# A nanobody against an archaeal PRC-barrel protein

The target is a PRC-barrel domain-containing protein from a Euryarchaeota archaeon.

Target sequence, possibly a single domain: MPPITFSKDLLGRNVLDAASDVLGTLENIELDISTGHILSLCVKAAPDIDVEALPWPTGASGVVLVPLEAVEKVTSAIHLNV

Starting nanobody, numbered sequentially along the chain: QVQLQESGGGLVQAGGSLRLSCAASGTDFRYYLMGWYRQAPGKEREFVATILSNGNSKYADSVKGRFTISRDNAKNTVYLQMNSLKPEDTAVYYCAVSRLGRISGGYWGQGTQVTVSS

In silico complex, binder last:
Amino acid sequence: MPPITFSKDLLGRNVLDAASDVLGTLENIELDISTGHILSLCVKAAPDIDVEALPWPTGASGVVLVPLEAVEKVTSAIHLNV
Amino acid sequence: QVQLQESGGGLVQAGGSLRLSCAASGTDFRYYLMGWYRQAPGKEREFVATILSNGNSKYADSVKGRFTISRDNAKNTVYLQMNSLKPEDTAVYYCAVSRLGRISGGYWGQGTQVTVSS
Repeated sequence: MPPITFSKDLLGRNVLDAASDVLGTLENIELDISTGHILSLCVKAAPDIDVEALPWPTGASGVVLVPLEAVEKVTSAIHLNV
Repeated sequence: QVQLQESGGGLVQAGGSLRLSCAASGTDFRYYLMGWYRQAPGKEREFVATILSNGNSKYADSVKGRFTISRDNAKNTVYLQMNSLKPEDTAVYYCAVSRLGRISGGYWGQGTQVTVSS
């Protein structure tokens, strides 16, 4: 896969934990508009995930804000290091 | 099989401190959320604190500023430093581990009693 991609092409990809199990799907990306830095991935969590148990901020309706530092690699899926 | 062993509970006067430890064994805990829950007599078990292997942590509002969760990834051990203890903190404290917030597949320790006298 190329080393760069467009954010639109990432939307809907599976987000996998470090054991390669599905955490959820990418719904959006949070940016700091003053710097242009990506802050977090907005992940719609799978039904078996209690987002309130995770030590990450939550958004609306089962969305968890996964910090960029938790991303290990991006393939056809987004792989977390945790 | 996963085993969790809590220690460090006991009797302490209000305003005092205790440090709980939970040693985990039986699998690779790098991918596990580790945490502490507590249950007072006649009450449901309630969330106290959790921590990921990268140090990201979360606390119940009732303990923020008084309790600190930490973990030693090399020892598969999670700690709860409890300061400024109140009688309301009296409970059995349970260590818990789970795969990244997953509702199923979690494990619980046997619990350790913490009693705070006034």

All structures and changes in binding described here come from computation, not experiment.

## CDR1 and its neighbours

Tyr31→Leu/Ser98→His gives a predicted gain over the starting nanobody. In CDR1, Leu31 keeps the tyrosine's contact with target Ala18 and also reaches Val82. In CDR3, His98 meets target Ala53, where serine had no lasting partner. Either added nonpolar contact could contribute, although binder Thr50 and Asn56 lose hydrogen bonds. This variant becomes the template, the best design so far, on which further mutations are made.

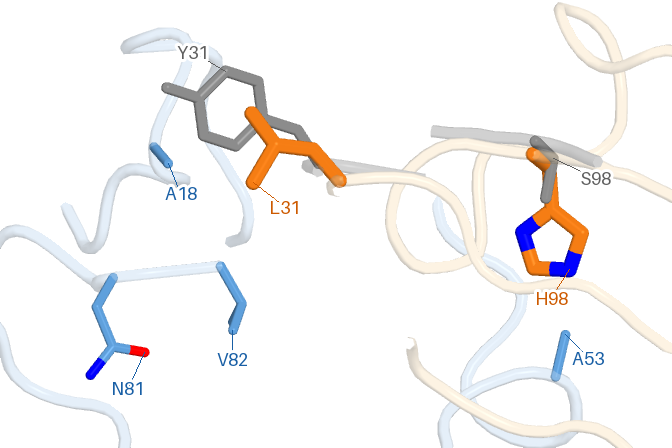
Tyr31→Leu/Ser98→His, with old side chains gray, new ones orange, and target Ala18, Ala53, Asn81 and Val82 blue. Here and below, any dashes link polar atoms that lie close in one sampled model; the text follows the consensus of the predictions, so the two can differ.

Leu33→Gly/Leu52→Pro is predicted to be severely damaging. The leucines, in CDR1 and CDR2, both touch target Pro55, with Leu33 also reaching Leu54 and Leu52 reaching Val82. The variant cannot be placed reliably on the target. Glycine removes nonpolar surface, while proline may distort CDR2.

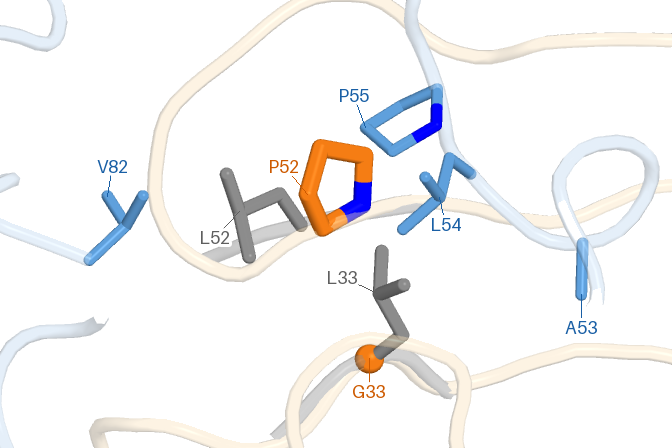
Leu33→Gly/Leu52→Pro laid onto the template's pose, beside target Ala53, Leu54, Pro55 and Val82.

## CDR2 and CDR3 along target Asp50 to Pro55

Asn56→Thr/Ile103→Phe is predicted to be advantageous and becomes the template. Thr56 in CDR2 retains asparagine's contact with target Pro55. In CDR3, isoleucine touched only target Ala53, whereas phenylalanine covers Asp50 too. The broader ring may explain the gain, which comes despite a lost salt bridge between binder Arg102 and target Asp17.

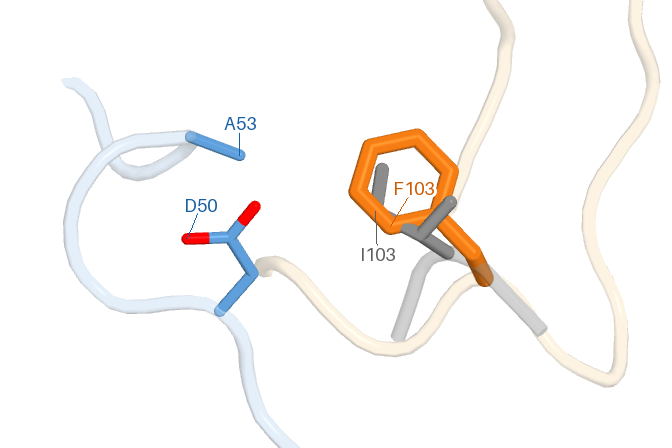
Ile103→Phe beside target Asp50 and Ala53.

Thr50→Val/Gly101→Ser brings a predicted loss. Valine preserves threonine's contact from CDR2 to target Pro55. In CDR3, Gly101 made a backbone-to-backbone hydrogen bond with target Asp50, but serine instead bonds to target Asp17 and touches Asp21. Binder Arg102 also loses its bond to the backbone of target Val22, suggesting that even a small side chain at 101 shifts the loop.

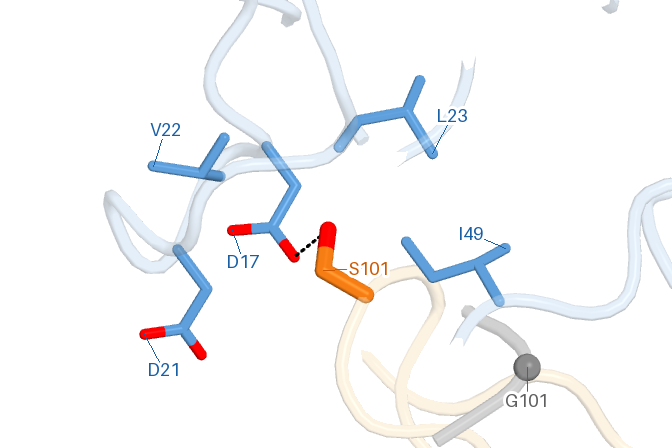
Gly101→Ser near target Asp17, Asp21 and Ile49, with the template laid onto the new pose.

Thr50→Leu/Ser57→Ile is predicted to be tolerated, with essentially no change, and is not carried forward. Leu50 still rests against target Pro55, while Ile57 gives up serine's marginal contact there. Binder Leu100 gains contacts as Leu33, Thr56 and Lys58 lose some, and these shifts may cancel.

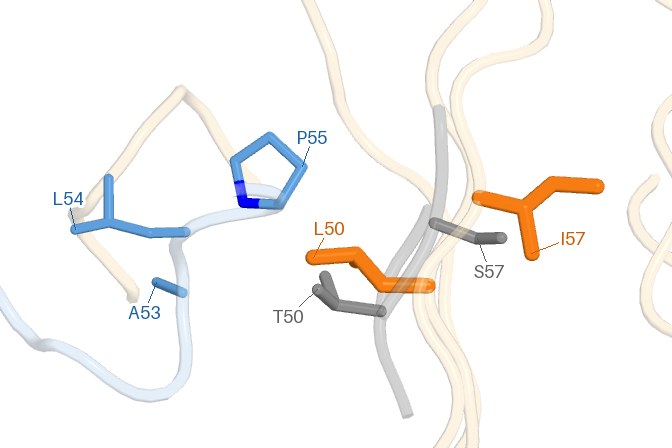
Thr50→Leu/Ser57→Ile beside target Ala53, Leu54 and Pro55.

## The CDR3 tip and the surrounding loops

With Leu100→Ile/Phe103→Ala, the predicted loss is large. In the template, Leu100 lies against target Asp17 and Leu54, and Phe103 covers target Asp50 and Ala53. No dependable model of the new complex emerges. Isoleucine branches closer to the backbone and alanine lacks the ring, so either could spoil the fit of CDR3.

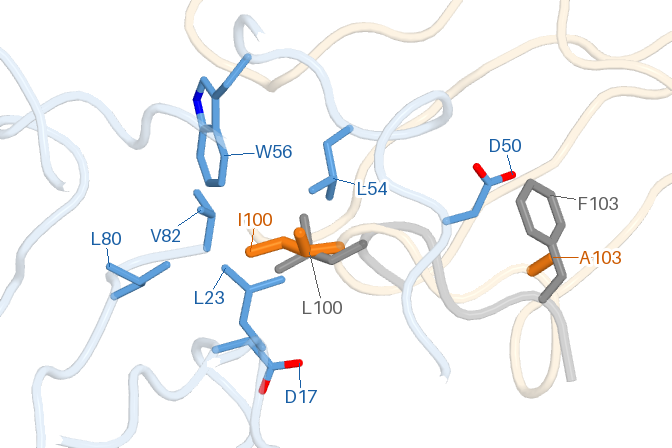
Leu100→Ile/Phe103→Ala among target Asp17, Asp50, Leu54, Trp56 and Val82.

Arg99→Lys/Gly101→Val is predicted to be highly damaging. Arg99 formed salt bridges with target Asp17 and Asp21, whereas lysine only grazes Ala19. Val101 trades glycine's backbone bond for contacts with target Asp17, Asp21, Val22, Leu23 and Ile49. More contact need not help: valine may crowd the carboxylates without compensating their charge, and lysine may be a poor substitute for arginine's broad guanidinium group.

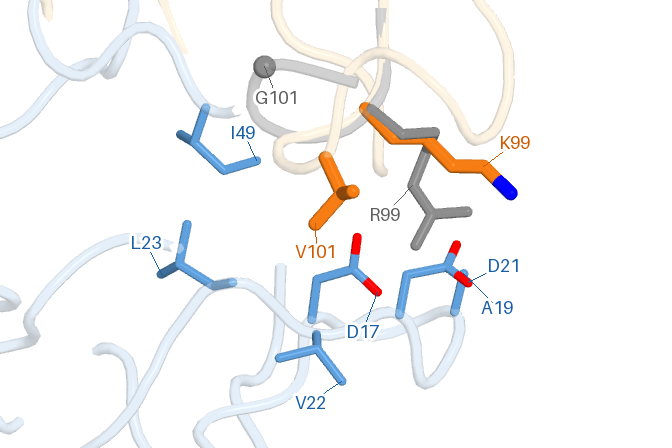
Arg99→Lys/Gly101→Val near target Asp17, Ala19, Asp21 and Ile49, with the template laid onto the new pose.

Lys58→Arg/Arg102→Ser produces a large predicted loss. In CDR2, Arg58 gains a salt bridge with target Glu52 but lacks lysine's bond to the Leu54 backbone. Ser102 merely brushes target Asp21, giving up arginine's salt bridge with Asp48, hydrogen bond to Val22 and contact with Ile49. Binder Arg99 also parts from target Asp17. The new ion pair apparently cannot repay the damage around CDR3.

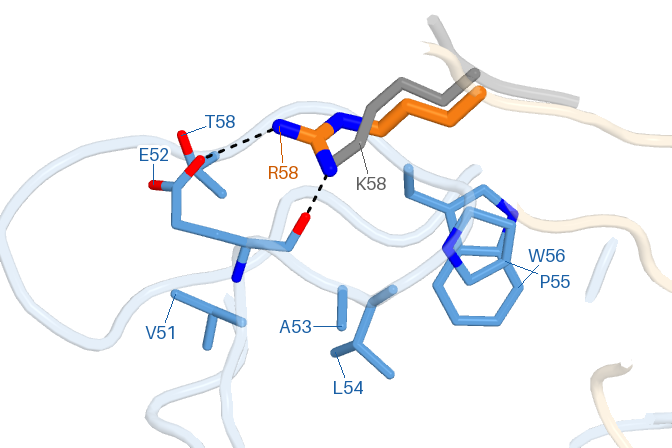
Lys58→Arg beside target Glu52, Leu54 and Pro55.

For Leu33→Phe/Leu100→Ile, a steep loss is predicted. Phe33 keeps leucine's partners, target Leu54 and Pro55. Ile100, however, leaves target Asp17 and Leu54 for Leu23, Trp56 and Val82, and binder Gly101 loses its backbone bond to target Asp50. Both variants containing Ile100 fare badly, which suggests that branching near the backbone disturbs this loop, though neither isolates the mutation.

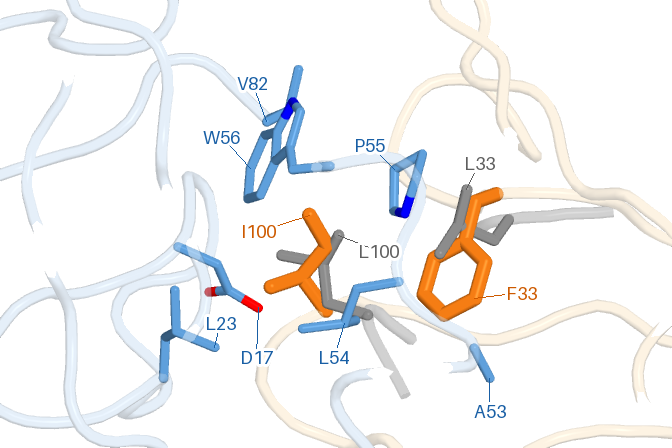
Leu33→Phe/Leu100→Ile among target Leu23, Leu54, Pro55, Trp56 and Val82.

Leu100→Trp/Gly101→Arg is predicted to be strongly damaging, and leaves the binding geometry uncertain. The template fits leucine against target Asp17 and Leu54 and brings glycine up to the target's Asp50 backbone. Adjacent bulky replacements probably prevent so close an approach.

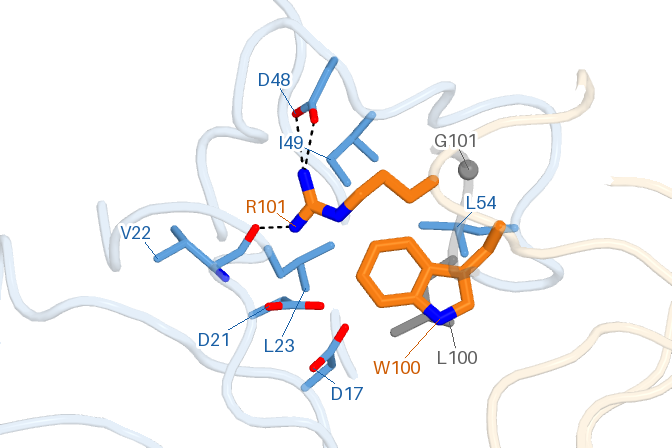
Leu100→Trp/Gly101→Arg near target Asp17, Asp21, Ile49 and Leu54.

His98→Phe/Arg99→Gln leads to a large predicted loss, with no trustworthy arrangement of the complex. Phenylalanine removes the polar atoms of the ring that touched target Ala53. Neutral glutamine cannot reproduce arginine's salt bridges to target Asp17 and Asp21, a plausible cost on such an acidic surface.

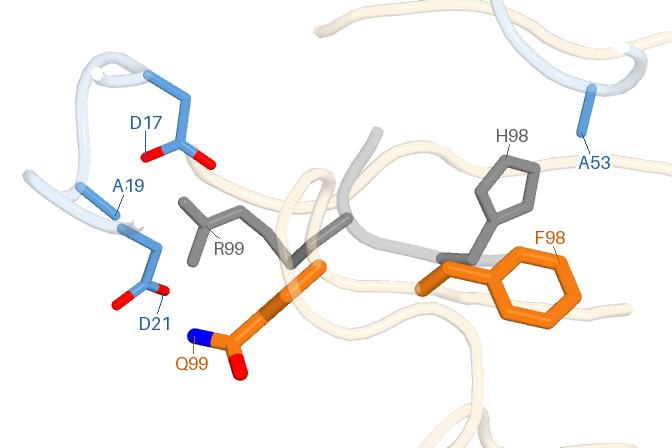
His98→Phe/Arg99→Gln beside target Asp17, Ala19, Asp21 and Ala53.

## The flanks of CDR2 and CDR3

Asn54→Tyr/Lys58→Leu carries a heavy predicted loss. Asn54 only skimmed target Val82, and tyrosine skims a wider area without settling. Leu58 keeps the contact with target Pro55 but has no amino group to bond with the backbone of Glu52 and Leu54. Lysine's polar tip thus appears to matter beyond the packing of its hydrocarbon stem.

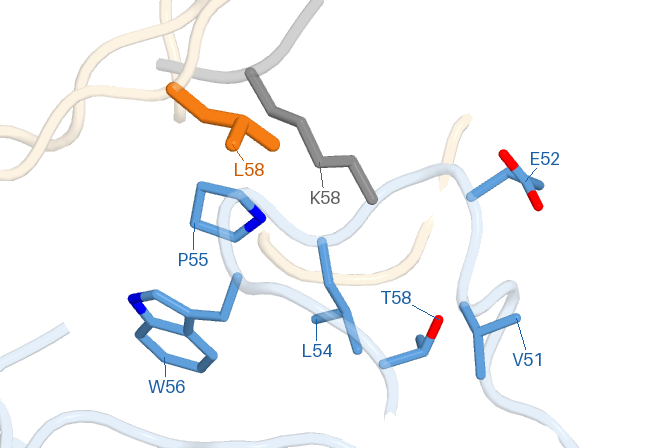
Lys58→Leu beside target Val51, Glu52, Leu54 and Pro55.

Phe103→Pro/Gly105→Lys yields a predicted gain and becomes the template. Proline keeps phenylalanine's contacts with target Asp50 and Ala53, while neither residue at 105 engages the target steadily. Elsewhere, binder Leu100 gains target Pro55 and Trp56, and binder Lys58 adds a bond to the target's Val51 backbone, although binder Leu33, His98 and Arg102 lose some packing. The contacts do not clearly explain the gain. Proline may stiffen CDR3 in a suitable shape, and lysine may complement the target's negative charge from a distance.

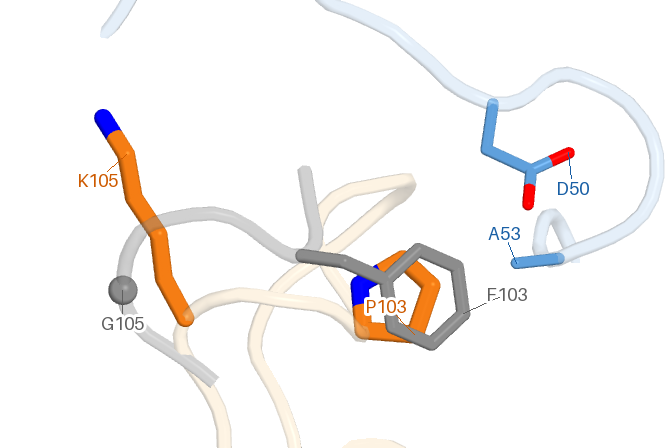
Phe103→Pro/Gly105→Lys with target Asp50 and Ala53.

## Target Pro55 and the acidic loops

Thr50→Gln/Gly101→Asn is predicted to be very damaging relative to this template, and no reliable bound structure is found. Glutamine puts a longer polar group where threonine touched target Pro55. Asparagine adds bulk where glycine bonded to the target's Asp50 backbone, consistent with the poor showing of the other replacements at 101.

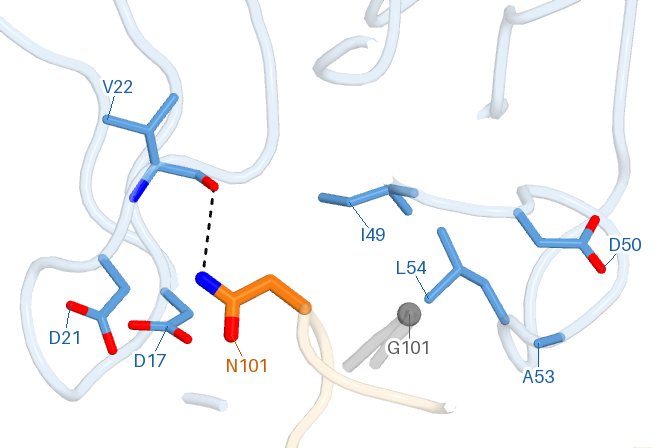
Gly101→Asn among target Asp17, Asp21, Ile49 and Asp50.

Lys58→Ile/Arg99→Tyr incurs a large predicted loss, and the nanobody's placement is unresolved. Isoleucine cannot supply lysine's hydrogen bonds to the backbone of target Val51, Glu52 and Leu54, nor tyrosine the salt bridge to target Asp17. Removing positive charge from both CDRs probably adds to the cost.

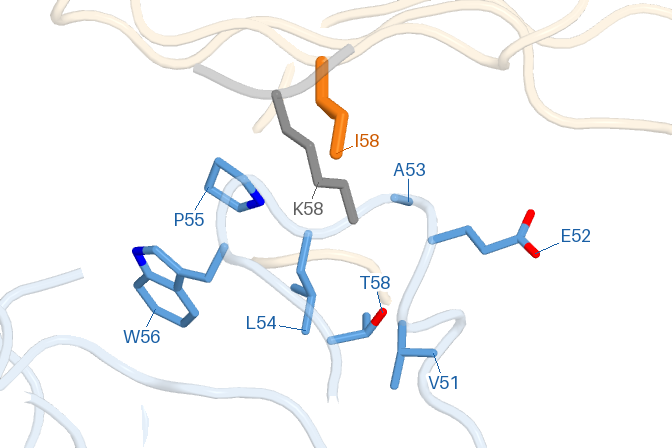
Lys58→Ile beside target Val51, Glu52, Leu54 and Pro55.

Leu33→Arg/Arg102→Ser is predicted to be severely damaging, with no credible complex to inspect. Arg33 brings a charge where leucine met the nonpolar ring of target Pro55. Serine removes the long side chain that engaged target Val22, Asp48 and Ile49. Net charge is unchanged, suggesting that where a positive group sits matters.

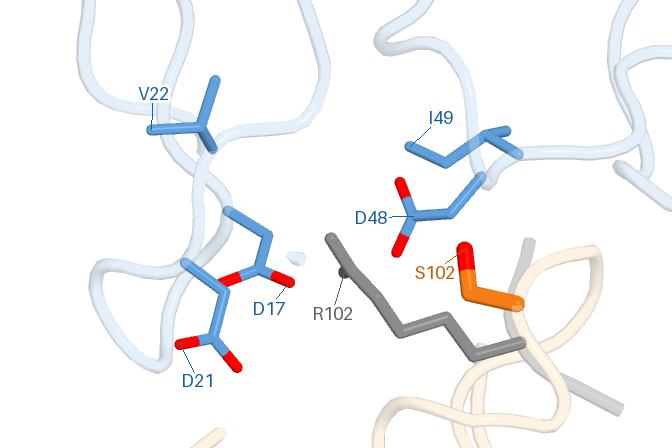
Arg102→Ser near target Asp21, Val22, Asp48 and Ile49.

## The whole interface

The best design overall carries Tyr31→Leu/Asn56→Thr/Ser98→His/Ile103→Pro/Gly105→Lys. It shows a large predicted gain over the start and has a confidently modelled interface.

Final sequence: QVQLQESGGGLVQAGGSLRLSCAASGTDFRLYLMGWYRQAPGKEREFVATILSNGTSKYADSVKGRFTISRDNAKNTVYLQMNSLKPEDTAVYYCAVHRLGRPSKGYWGQGTQVTVSS

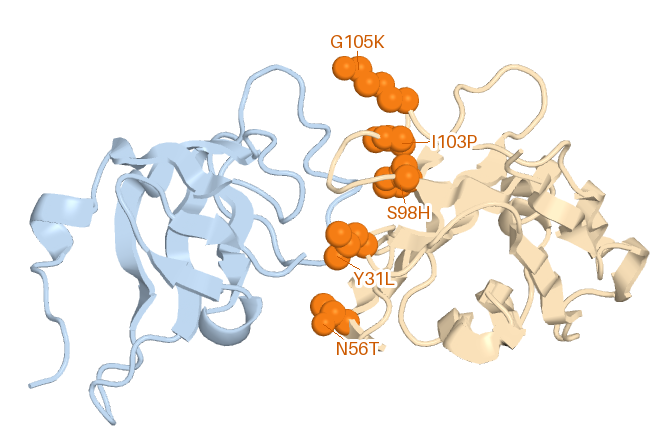
The final complex, with the target pale blue, the nanobody pale orange and side chains that differ from the start as orange spheres.

Because the mutations come in pairs, preferences at single positions remain inferences. The predictions favor a CDR3 tip that keeps Arg99, Leu100, Gly101 and Arg102. The arginines pair with target Asp17 and Asp48, leucine fits among target Leu54, Pro55, Trp56 and Val82, and glycine bonds to the target's Asp50 backbone. Beside them, a ring at 103 suits target Asp50 and Ala53, with proline faring best in the company of Lys105.

Around target Pro55, the predictions favor the modest packing side chains of binder Leu33, Thr50, Leu52 and Thr56, with leucine also tolerated at 50. They favor Lys58 for bonding to that loop's backbone, and Leu31 against target Ala18 and Val82. They argue against a side chain at 101, isoleucine or tryptophan at 100, replacement of Lys58, Arg99 or Arg102, and loss of the leucines facing target Pro55.